# Reading a nanobody interface, one mutant at a time

A leucine sits on a loop between helices, with several nanobody side chains gathered around it. It belongs to our target, an inner membrane protein from Alphaproteobacteria.

Target sequence: MSASTKQDYKMSFSTGGLFHNESLEVARLHLDGEPWEDTILRAMEEGATSLPKSASNRRSLREISNRLLTLTSEERAFLLDEADRSEQQALLWIATCRAYRFIREFAVEVVRDRYLGYQLELPLESFDILLDAKAEWDDGLANLNQSTRLKLRQIMFRIMREAGIVSEDHRIQTAVISTRVRHMIEANNPGELAIFPSVPVEGA

Starting nanobody: QLQLVESGGGLVQAGGSLRLSCTASGSINLMGWFRQGPGKEREFVAVIAWDGGNAYYVDSVKGRFTISRDNAKNTLYLQMNSLKSEDTAVYYCAAKGTRRYSATYWGKGTRVTVSS

Numbering runs sequentially along each chain, without an antibody scheme. That leucine is target L31, and the helices nearby carry charged residues such as R28, E45, E46 and D81. Every structure here is predicted, and every effect on binding is judged from those models, not measured. Each mutant is made from, and compared with, the best design so far, called the working design.

## 1. Y101L

Can leucine stand in for the binder's Y101? The mutant ranks worse, so tyrosine stays. Y101 lies against target L24, R28 and L80, hydrogen-bonds to E25 and pairs backbones with D81. With leucine, the model cannot place the binder reliably, so blaming the lost ring or polar tip is only an inference.

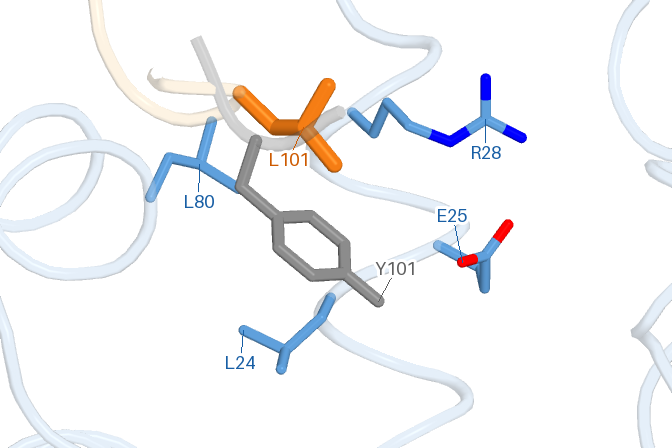
Y101L laid onto the earlier pose, with the old side chain gray, the new one orange and target L24, E25, R28 and L80 blue. Throughout, dashed lines are the polar contacts of just the one model drawn; some don't hold up in repeat predictions, and the text doesn't count them.

## 2. S102Y

What does S102Y do next door? Predicted affinity increases greatly, and this becomes the working design. Serine only grazes target L80 and D81, whereas tyrosine rests against R28 and L80 and makes a backbone hydrogen bond to D81. The ring probably covers nonpolar surface that serine cannot reach. The gain comes despite losses elsewhere, including the salt bridge from binder R100 to target E25.

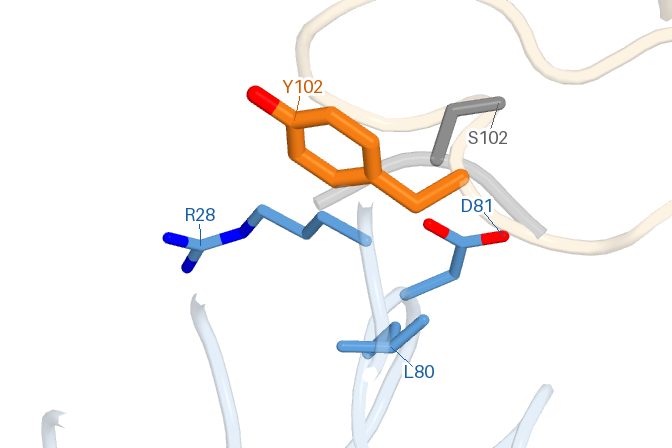
S102Y with target R28, L80 and D81.

## 3. R100G

What happens when R100G removes a long, charged side chain? The predicted effect is positive, and the edit is kept. By now the arginine hardly reaches target D81, while in the mutant both G100 and binder Y101 make backbone hydrogen bonds to it. Glycine's flexibility may let the loop settle against the aspartate.

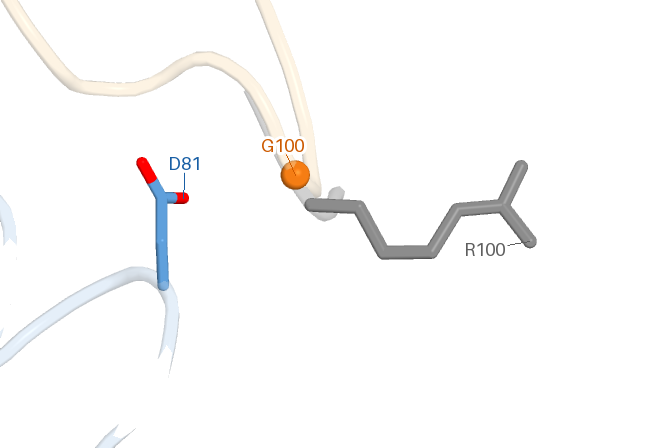
R100G beside target D81.

## 4. T98S

Does it matter if T98S takes away one methyl group? By the model, the mutant is less likely to bind, and threonine remains. Neither residue keeps a steady contact with the target, so the contacts do not explain the result.

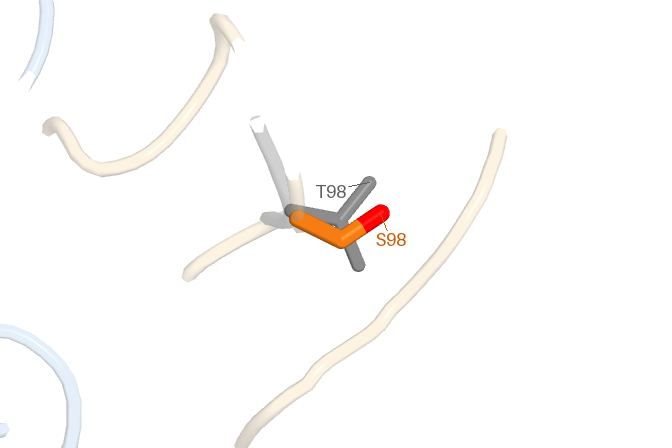
T98S, with no target residue near enough to draw.

## 5. Y101Q

How does the present loop respond to Y101Q? The ranking is about the same, and the working design stands. Tyrosine now offers just a backbone hydrogen bond to target D81, which glutamine also makes. The side chain may matter less than it does in the starting loop, where leucine is tested.

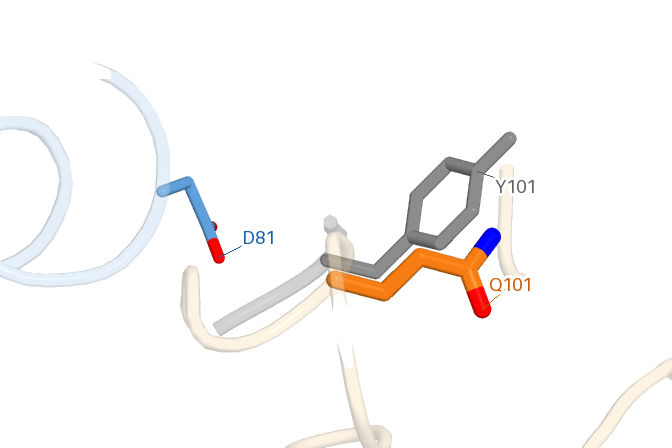
Y101Q beside target D81.

## 6. N54M+Y56R

What about N54M+Y56R, on another part of the binder? Predicted affinity hardly moves, and neither edit is kept. Methionine still touches target E45, but both positions lose their hydrogen bonds to it. Arginine gives up tyrosine's contact with target L41 and forms a salt bridge with D38. Gains and losses may cancel, though the two edits cannot be judged separately.

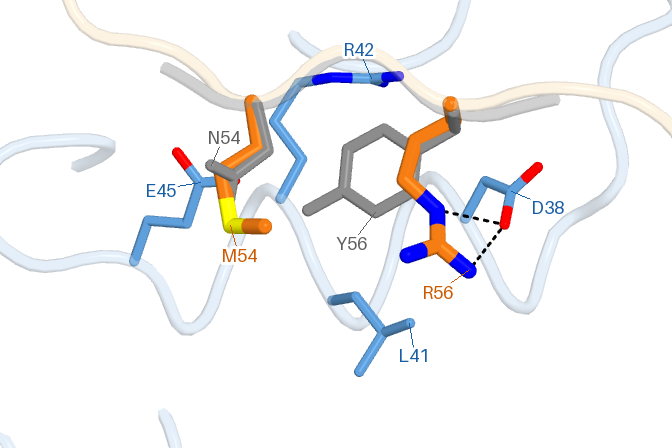
N54M+Y56R with target D38, L41, R42 and E45.

## 7. A103G

Would glycine suit another loop position, as A103G? This mutant ranks far worse and is set aside. The backbone hydrogen bond to target D81 survives, while one between binder N54 and target E45 disappears. That hardly explains so large a drop. Perhaps alanine restrains the loop in a way glycine cannot.

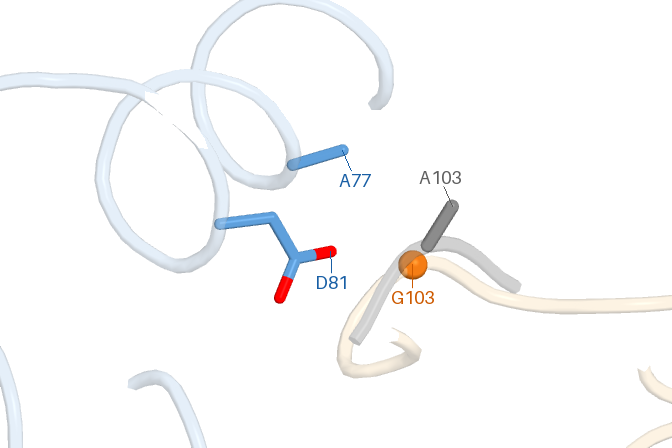
A103G with target A77 and D81.

## 8. A103Y

And if the same position grows, with A103Y? The edit is predicted to diminish binding sharply, so alanine stays. Alanine sits close enough for its backbone bond to target D81, but the tyrosine mutant has no dependable binding arrangement. A likely reason is that the ring lacks room.

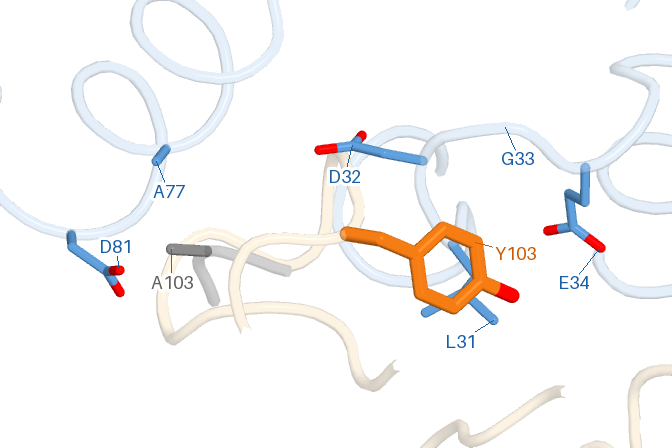
A103Y laid onto the earlier pose, with target L31, D32, G33, E34, A77 and D81.

## 9. A49M+G52S

What follows when A49M+G52S enlarges two small residues? The pair is predicted to boost binding, and both edits join the working design. Neither old residue touches the target consistently. Now methionine lies against target E46 and serine hydrogen-bonds to it, as does binder N54, although binder N29 and L30 lose some contacts. Engaging this glutamate plausibly drives the gain, but neither edit can take the credit alone.

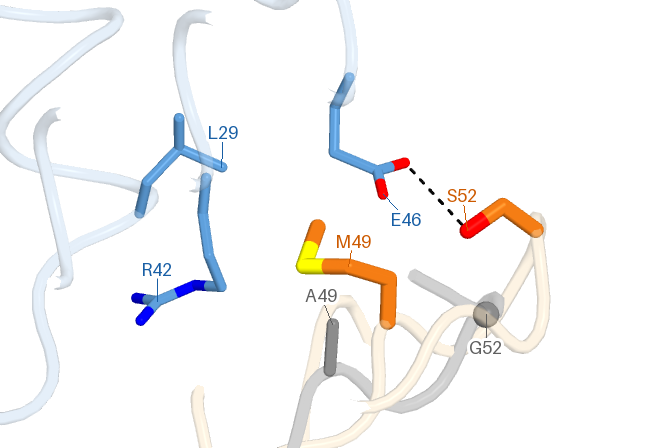
A49M+G52S with target L29, R42 and E46.

## 10. S52N

Does S52N, an amide for a hydroxyl, change anything? The predicted effect is neutral, and serine is retained. Both residues hydrogen-bond to target E46, which suggests that either small donor can serve the carboxylate.

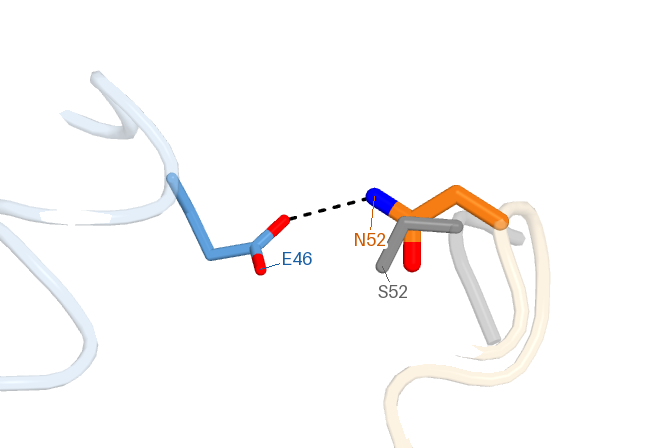
S52N beside target E46.

## 11. Y56H+A94N

How does Y56H+A94N fare? Predicted affinity decreases steeply, and both edits are dropped. Tyrosine lies along target R42 and E45 and hydrogen-bonds to E46, whereas histidine makes only a hydrogen bond to E45. Asparagine presses a polar group against target L31, which alanine merely brushes, and binder F34 and W106 lose touch with target D32. The smaller ring, the polar group beside leucine, or both could be responsible.

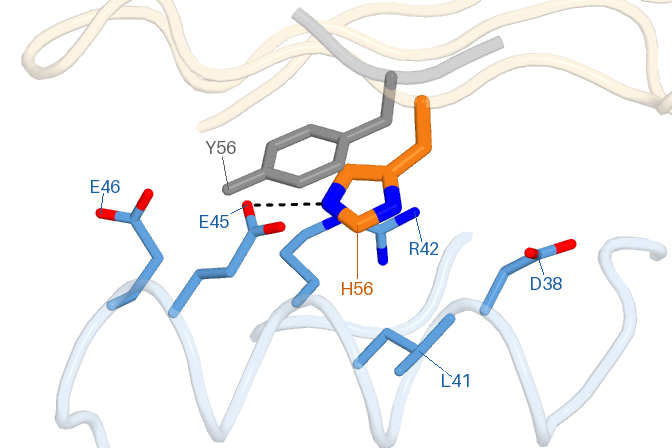
Y56H with target D38, L41, R42, E45 and E46.

## 12. Y56N+T104L

What would you expect from Y56N+T104L? By the model, this mutant is far less likely to bind, so the working design holds. Asparagine scarcely reaches target R42 and loses tyrosine's contacts with E45 and E46. Leucine touches target L31 and D32 but has no hydroxyl to replace threonine's hydrogen bond to the D32 backbone. Either loss could be costly, and the pairing leaves open which matters more.

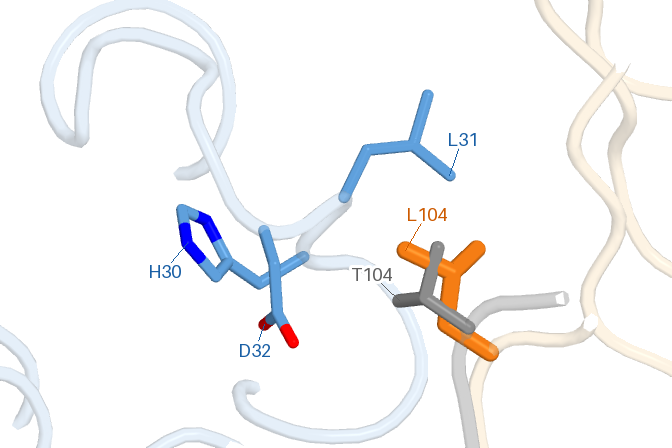
T104L with target H30, L31 and D32.

## 13. N29L

What does a nonpolar side chain do in the binder edit N29L? The mutant ranks about level and is not adopted. Leucine settles against target R28, which asparagine only skims, and binder K96 regains a hydrogen bond to that arginine's backbone. Extra contacts need not raise predicted affinity.

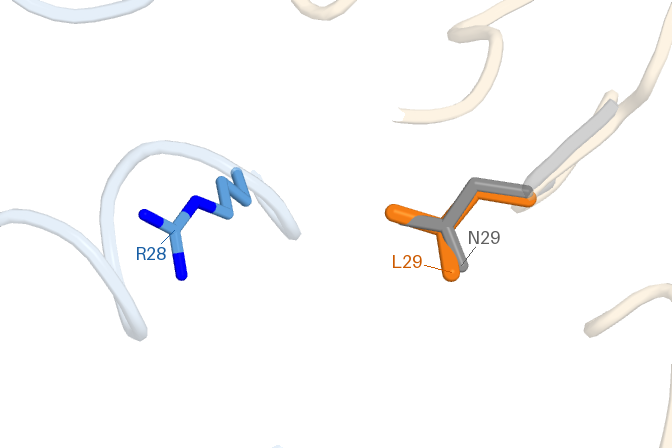
N29L beside target R28.

## 14. A103S

How is an added hydroxyl received in A103S? Predicted binding is essentially unchanged, and alanine remains. Serine preserves the contact with target A77 and the backbone bond to D81, and adds another hydrogen bond to D81. Taken with glycine and tyrosine, this suggests that the position needs a side chain, but a small one.

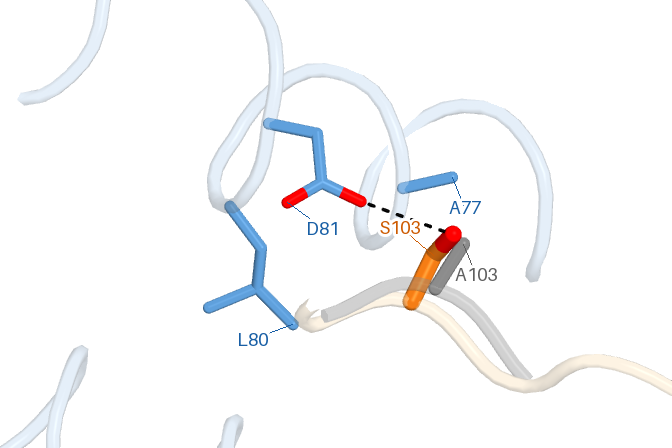
A103S with target A77, L80 and D81.

## 15. N29H

Does a ring make a difference in N29H? The mutant is about as likely to bind, by the model, and asparagine stays. Histidine leans on target R28 much as leucine does. Elsewhere, binder F44 and M49 gain contacts while F34 and W106 lose target D32, perhaps an even trade.

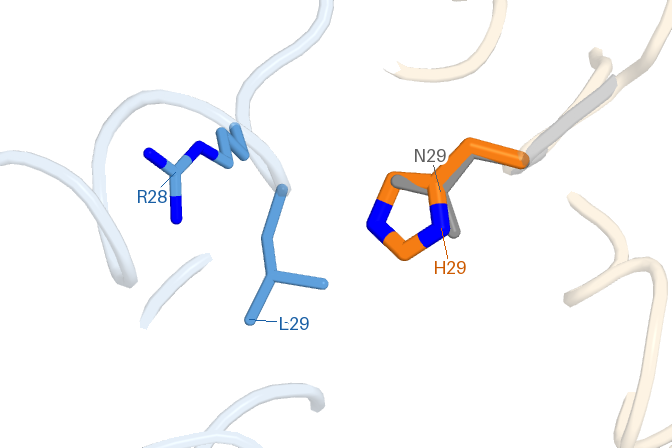
N29H with target R28 and L29.

## What this target wants

The best design of the series carries S102Y+R100G+A49M+G52S. It ranks far better than the start, and its interface is predicted with confidence.

Its sequence: QLQLVESGGGLVQAGGSLRLSCTASGSINLMGWFRQGPGKEREFVAVIMWDSGNAYYVDSVKGRFTISRDNAKNTLYLQMNSLKSEDTAVYYCAAKGTRGYYATYWGKGTRVTVSS

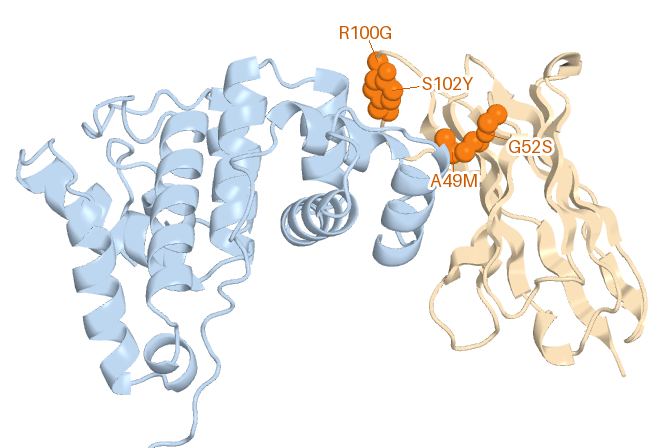
The final complex, with the target pale blue, the binder pale orange and side chains that differ from the start as orange spheres.

Around the target's L31 loop, the favored design places nonpolar and aromatic side chains: binder L30, F34, F44, V47 and W106. Binder K96 and T104 add hydrogen bonds to the target backbone. None of these is edited alone, so their roles are read from the modelled contacts.

Against target R28 and L80, the predictions favor an aromatic residue at binder 102, within a loop whose backbone meets target D81. That loop does best with glycine at 100, alanine or serine at 103, and threonine over serine at 98, while 101 accepts tyrosine or glutamine. Near target E46, the predictions favor binder M49 together with a small hydrogen-bond donor at 52, supported by N54 and Y56. Binder position 29 tolerates each residue tried.

The predictions argue against glycine or a bulky ring at binder 103, and against leucine at 101 in the starting loop. They also disfavor shrinking Y56, at least in combination with A94N or T104L.